Side-chain changes in a minibinder against a bacterial MaoC-like dehydratase

The starting design was a helical minibinder of 92 residues, which laid its third and fourth helices against a putative bacterial dehydratase with a MaoC-like domain. Every structure and binding effect described here was computed, not measured.

Target sequence: MPGRHFEDFCIGDVIESEGATLTDSQIMDFALRFDPQPFHMDAVAAADGPFQGLIASGFHTLSLTFRLIRDTGIITGTSLGGSGMDELRWLRPVRPGDTIRARVEVVETIPSRRGDRGTVRLAYTTLNQRGEPVMTCIMNHIVAGRTVAV

Starting design: SNDVQKDVDYLEKLVEEEKYEEFKDKYQEIIKKNDISDDDKEYLYFFLDLVKGAYKDYEKVKGDGPKKQGKRQFVVGLMGVAAFLLKEIANQ

This is the structural model for those sequences.
């Protein structure tokens, strides 16, 4: 399905993703490459560490959240880019075996002066399998308007 | 392919070495030289925009204190996000 154009977003709209389960091997692989902290990649050290076991990198959770929302198709073919991410907070650990899913809510729409696009501000919440928030942020998406045939 | 894996490995090394300018150039090179759909290119460029924005915020902070170091770590973290997603898409 093609994505929404700027005019199709209404404040209060909610979009929810499918889930993704994280395995210990995925968590350690991401950490080894991109965030090499003991509590992300060394199960022995992690067991005795501040989190009492392996946890996923917050950046791993962020990556999957964006992938899950991208897979909904809400801006497929209509995205013109991003203008920033605001208020990123990691609220809870994500552990091997956890399933996360993303929820976004439209909190603001800002038409461009040109009238050919606008900014859609989406409030992201990543939830675990118990419905608990693990991460929140606000993403600024630049979205194409509809082309008027004249 | 083996060429894609070598490029991704090099990109990951640039993240480890915290080399923002070289990362930016290499990331774009990999997108351009591989058979990646227009929709996936849009998606990947979105993450490069996030990295660039974080880098501008990092540059605005004066000195070498904890605030500057924290913003640098955030830039490197977002470079990792972008690299992870590029690897996932390029290997489809």
């Amino acid at each position: 399905m093609p994505g929404r154009h700027f005019e199709d977003f209404c404040i209060g709209d909610v979009i929810e993703s499918e889930g993704a389960t994280l395995t210990d091997s995925q968590i350690m692989d991401f950490a080894l490459r991109f965030d090499p902290q003991p509590f992300h990649m060394d199960a022995v050290a992690a067991a005795d560490g501040p989190f009492q076991g392996l946890i996923a990198s917050g950046f791993h959770t962020l990556s999957l959240t964006f992938r899950l929302i991208r897979d909904t198709g809400i801006i497929t073919g209509t995205s013109l880019g991003g203008s920033g991410m605001d208020e990123l907070r990691w609220l809870r650990p994500v552990r091997p075996g956890d399933t996360i899913r993303a929820r976004v809510e439209v909190v603001e729409t800002i038409p461009s002066r040109r009238g050919d696009r606008g900014t859609v501000r989406l409030a992201y919440t990543t939830l675990n399998q118990r419905g608990e928030p693990v991460m929140t942020c606000i993403m600024n998406h630049i979205v194409a308007g509809r082309t008027v045939a004249v | 392919s083996n060429d894609v894996q070598k490029d991704v490995d090099y990109l990951e090394k640039l993240v480890e070495e915290e080399k923002y300018e070289e990362f930016k150039d290499k990331y774009q090179e990999i997108i351009k030289k591989n058979d990646i759909s227009d929709d996936d290119k849009e998606y990947l460029y979105f993450f490069l925009d996030l990295v660039k924005g974080a880098y501008k915020d990092y540059e605005k902070v004066k000195g070498d204190g904890p605030k500057k170091q924290g913003k640098r770590q955030f830039v490197v973290g977002l470079m990792g996000v972008a690299a992870f997603l590029l690897k996932e898409i390029a290997n489809q």

On binder helix 3, F46 lay against target G81, G82, M139 and H141, while F47 and L50 met target F66. On helix 4, F74 and V81 shared target F59, and F84 rested on target F30, F34 and S63. Binder E12 and D40 formed salt bridges with target R33 and R70, respectively. Each binder mutant was compared with its parent, the best design up to that point.

D49F/G77A was strongly disfavored by the calculation. Binder D49 on helix 3 had grazed target G81 and G82, and G77 on helix 4 had grazed target F59. The mutant could not be placed reliably, and neither mutation could be blamed alone.

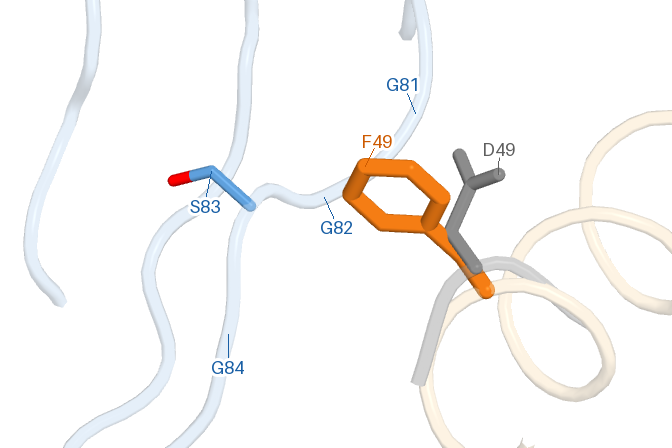
D49F near target G81, G82, S83 and G84, with the old side chain gray, the new one orange and target residues blue. The close-ups each come from a single predicted structure, whose polar contacts are dashed; only those that persist from model to model count as bonds in the text.

Y43N made predicted binding much weaker. This helix 3 tyrosine had leaned on target R70 and hydrogen-bonded to the backbone of target R67. No dependable complex emerged, perhaps because asparagine was too short to replace the ring's packing.

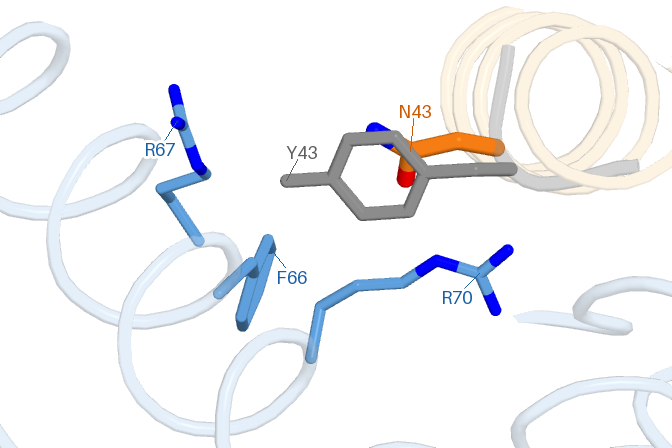
Y43N beside target F66, R67 and R70.

For G77I, the predicted effect was strongly negative. The binder's position became uncertain. Even glycine had brushed target F59, so a branched side chain may have had no room.

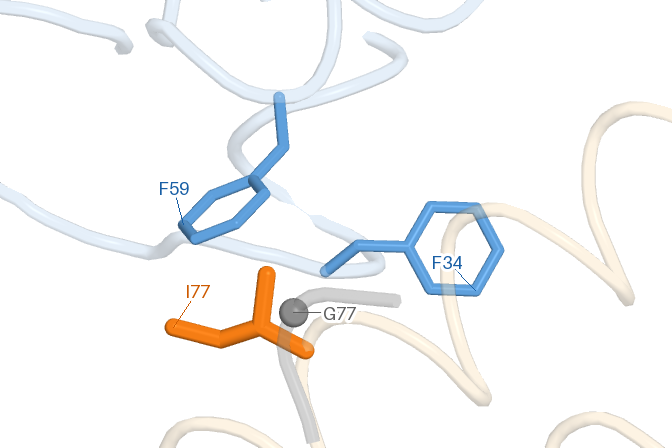
G77I with target F34 and F59.

F74M was favored by the calculation and became the parent. The phenylalanine on helix 4 had touched target F59, M85 and L88, and methionine kept F59 and L88. Its flexible chain may have fitted this hydrophobic patch more comfortably than a rigid ring.

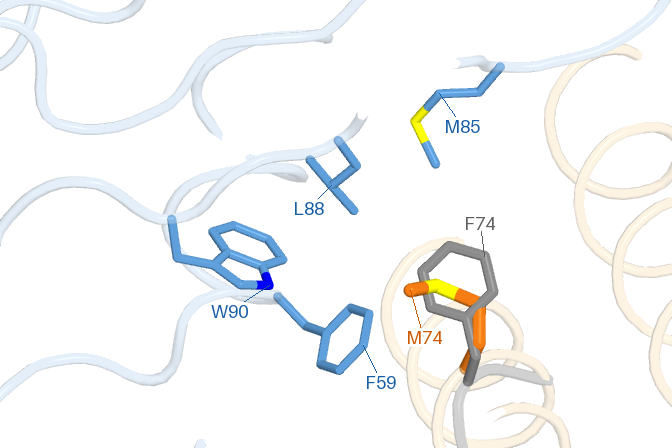
F74M among target F59, M85, L88 and W90.

F84E was expected to hurt greatly. Glutamate gained a salt bridge to target R33 and still touched F34, but gave up the ring's contacts with F30 and S63. Among shifts elsewhere, binder L50 left target F66. The charge pair apparently could not repay the lost packing.

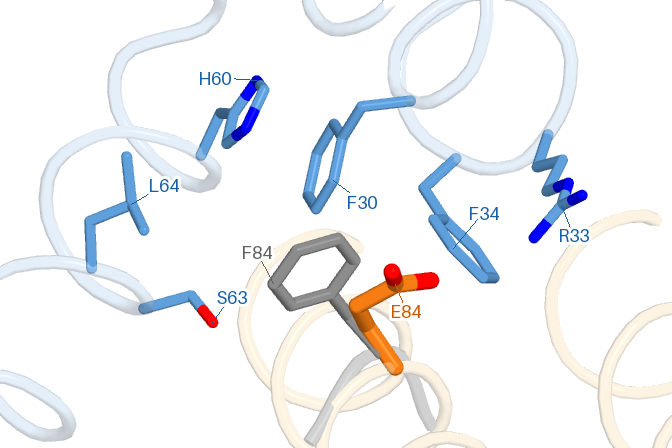
F84E with target F30, R33, F34 and S63.

With M74I, predicted binding was far weaker. Methionine had reached target F59 and L88, whereas the mutant had no trustworthy placement. Isoleucine is also hydrophobic but branches near the backbone, suggesting that shape mattered here.

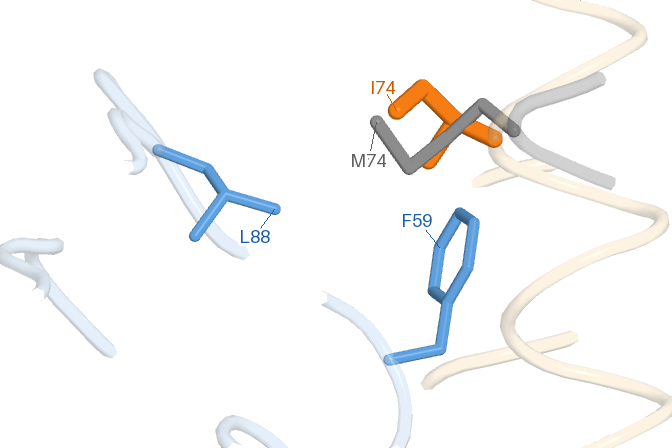
M74I beside target F59 and L88.

L50R was heavily disfavored by the calculation. Leucine had nestled against target F66, G84 and M139, and no reliable arrangement was found with arginine. A long, charged side chain probably suited this nonpolar site poorly.

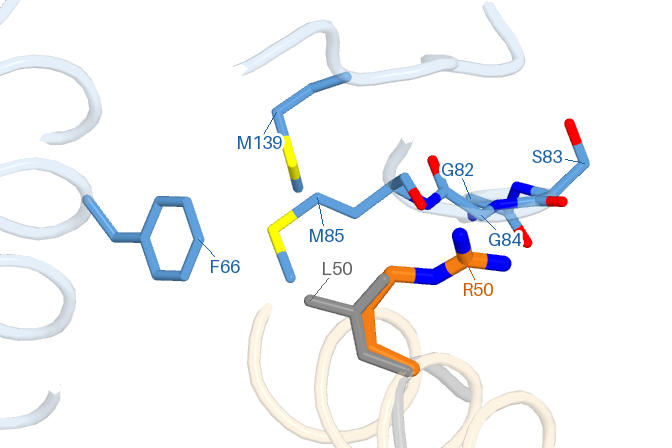
L50R laid onto the parent's pose, near target F66, G84 and M139.

F47Y/E88P had a large negative predicted effect. Binder F47 had contacted target F66, and binder E88 had formed a salt bridge with target R67. The mutant's pose was unresolved. Proline removed the charge and may have distorted helix 4, although the tyrosine hydroxyl could also have contributed.

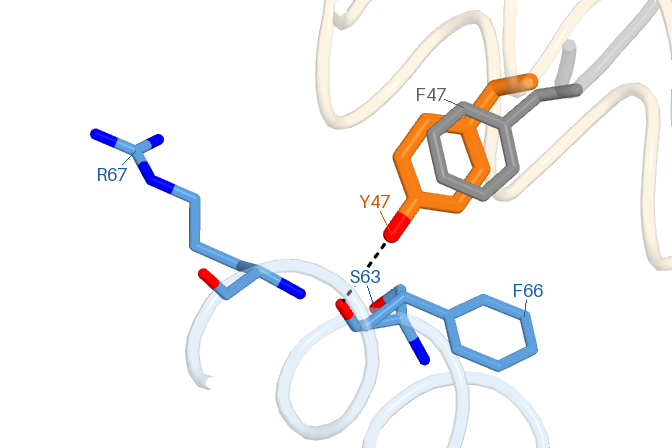
F47Y with target S63, F66 and R67.

L78Y was expected to hurt considerably. Leucine on helix 4 had touched target M85, and tyrosine reached F59 and L62 as well. Other contacts also appeared, but binder F46 lost target H141, and binder L50 lost target F66 and M139. The larger ring may have made room for itself at the expense of helix 3.

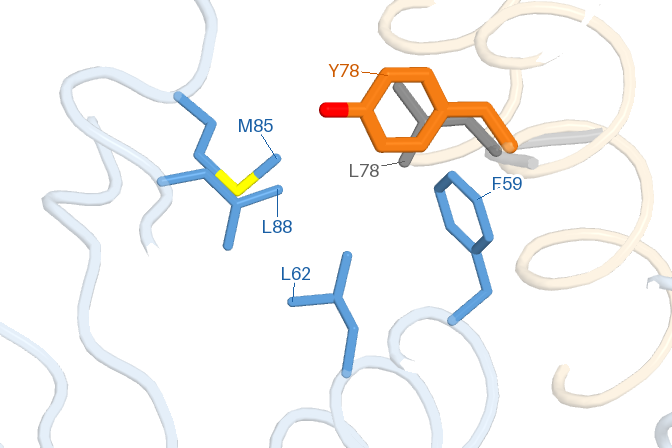
L78Y among target F59, L62, M85 and L88.

D39Q/G77Y gave much weaker predicted binding. Binder D39 had only skimmed target R70, T76 and G77, and the mutant could not be positioned with confidence. Crowding near target F59 would fit all the replacements of binder G77, though only isoleucine was tested alone.

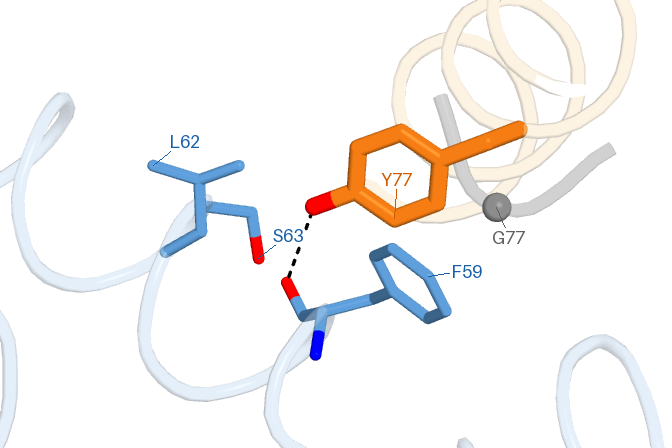
G77Y near target F59, L62 and S63.

Y43F left predicted binding essentially unchanged and was not kept. In this parent, tyrosine lay against target R70. Phenylalanine also met target F66 and R67, but binder E88 lost its salt bridge to R67, possibly offsetting the gain.

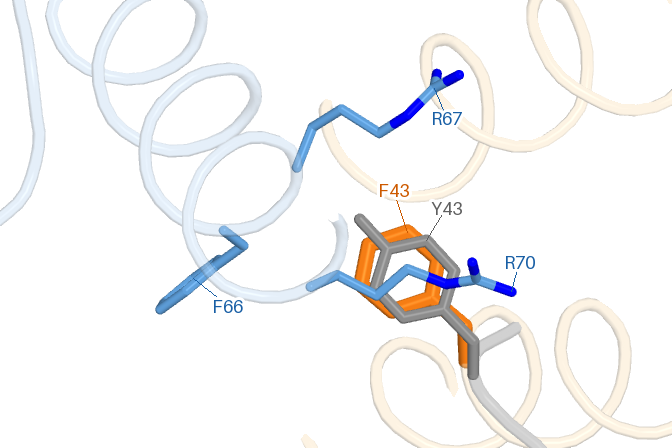
Y43F beside target F66, R67 and R70.

The predicted effect of V81Q was sharply negative. Valine had sat against target F59, S63 and F66, and glutamine yielded no convincing complex. Its longer, polar side chain was probably hard to bury between the aromatic rings.

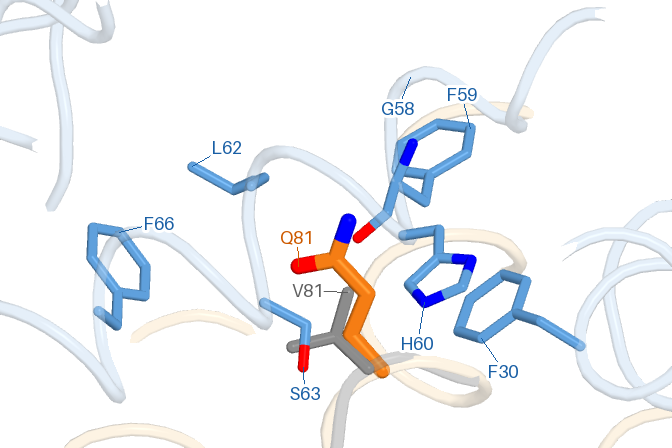
V81Q with target F59, L62, S63 and F66.

F47L/K87R was expected to help, and both mutations were carried forward. Leucine preserved the contact with target F66, while arginine, like lysine, stayed near the similarly charged target R33. Binder E42 gained packing against target S79. These contacts did not clearly explain the improvement or show which mutation supplied it.

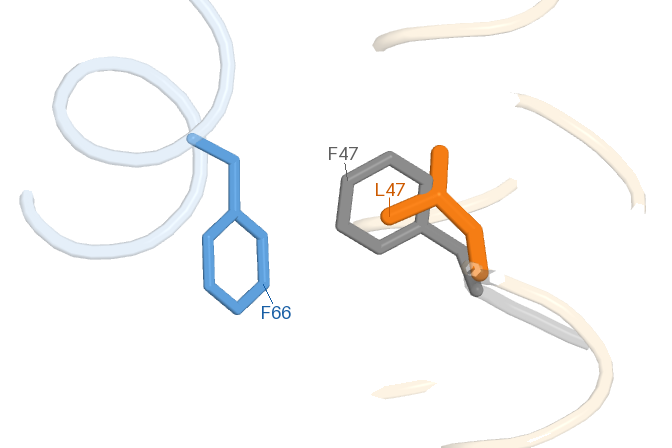
F47L beside target F66.

E16K/Y43F gave stronger predicted binding and became the parent. On helix 1, E16 had made no lasting contact, whereas lysine lay against target R33. Phenylalanine traded the tyrosine's hydrogen bond to the target F66 backbone for packing against F66 and R67, keeping R70. Binder D49 gained target G82, while binder M74 lost target W90 and binder E88 lost its salt bridge. Since Y43F had been neutral in an earlier parent, the benefit may have come from E16K or from the combination of changes.

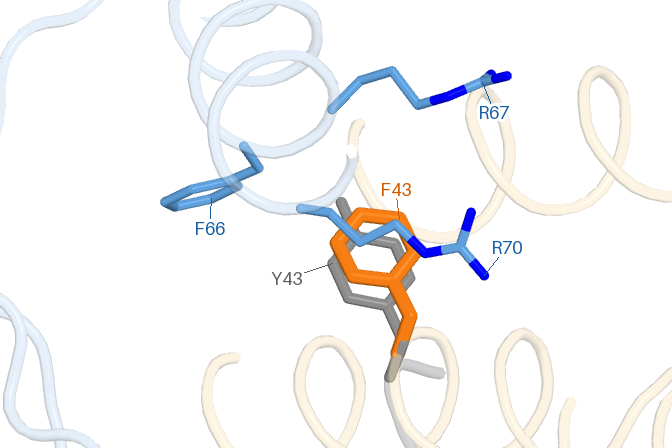
Y43F with target F66, R67 and R70.

F84L was disfavored by the calculation. Leucine held on to target F30 but lost F34 and S63, although binder E88 regained its bridge to target R67. The penalty was milder than with glutamate, suggesting that hydrophobicity met part of the need and the broad ring met more.

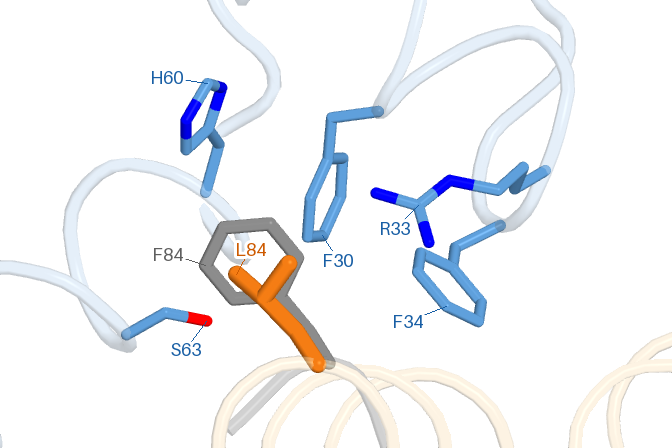
F84L near target F30, F34 and S63.

For V15K/F46Y, predicted binding was far weaker. Binder V15 had scarcely reached target F34, and lysine rested against it. Tyrosine kept the contacts of binder F46 and added a hydrogen bond to target H141. New salt bridges formed elsewhere, while binder K16 left target R33. The contacts did not account for so large a loss, and neither mutation was isolated.

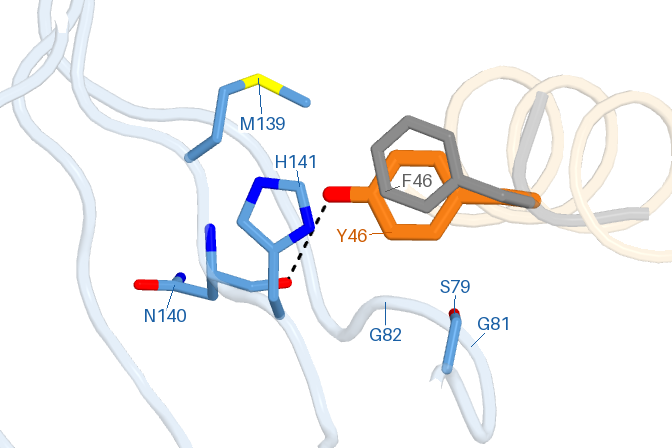
F46Y among target G81, G82, M139 and H141.

E12L/V81F was expected to hurt badly. Binder E12 had paired with target R33 and touched F34, while binder V81 had fitted against target F59, S63 and F66. No reliable pose remained, which could reflect the missing charge, an oversized ring or both.

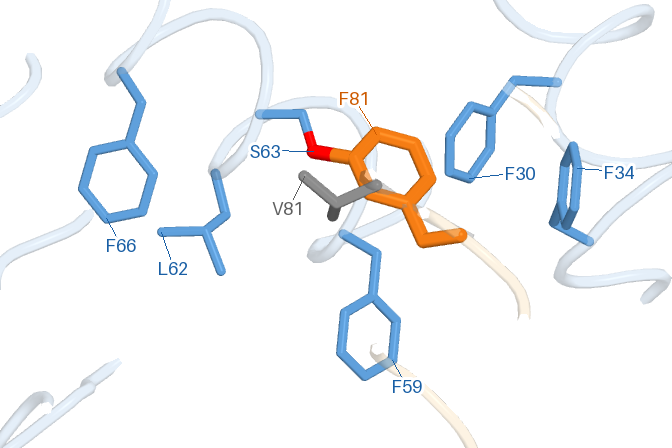
V81F with target F59, L62, S63 and F66.

The best design overall carried E16K/Y43F/F47L/F74M/K87R. Its interface was modelled with confidence, and its predicted binding was far stronger than that of the starting design.

Final design: SNDVQKDVDYLEKLVKEEKYEEFKDKYQEIIKKNDISDDDKEFLYFLLDLVKGAYKDYEKVKGDGPKKQGKRQMVVGLMGVAAFLLREIANQ

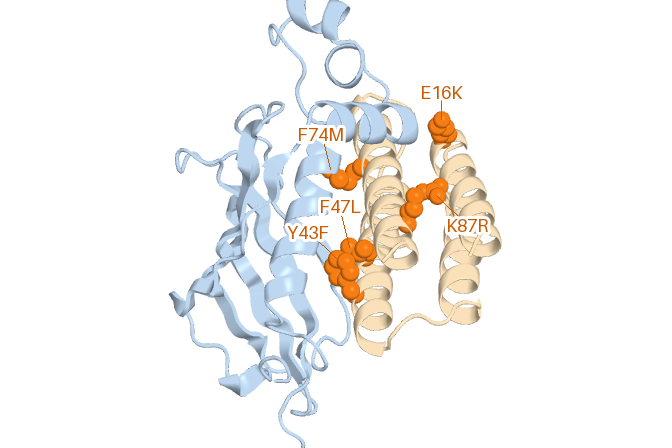
The final complex, with the target pale blue, the binder pale orange and side chains that differ from the start as orange spheres.

Against this target, the predictions favored a closely fitted hydrophobic face on binder helices 3 and 4. On helix 3, that meant an aromatic ring at 43 against target R70, phenylalanine at 46 over target G81 and G82, and leucines at 47 and 50 against target F66. On helix 4, it meant flexible M74 and compact V81 beside target F59, L78 against target M85, glycine at 77, and F84 across target F30 and F34. Around this face, acidic binder E12 and D40 paired with target arginines. Binder K16, L47 and R87 were favored only as members of paired mutations.

The predictions argued against charged or amide side chains at binder positions 43, 50, 81 and 84, isoleucine at 74, and added bulk at 77 or 78. They generally favored preserving the hydrophobic fit over trading it for a new salt bridge or a larger local contact.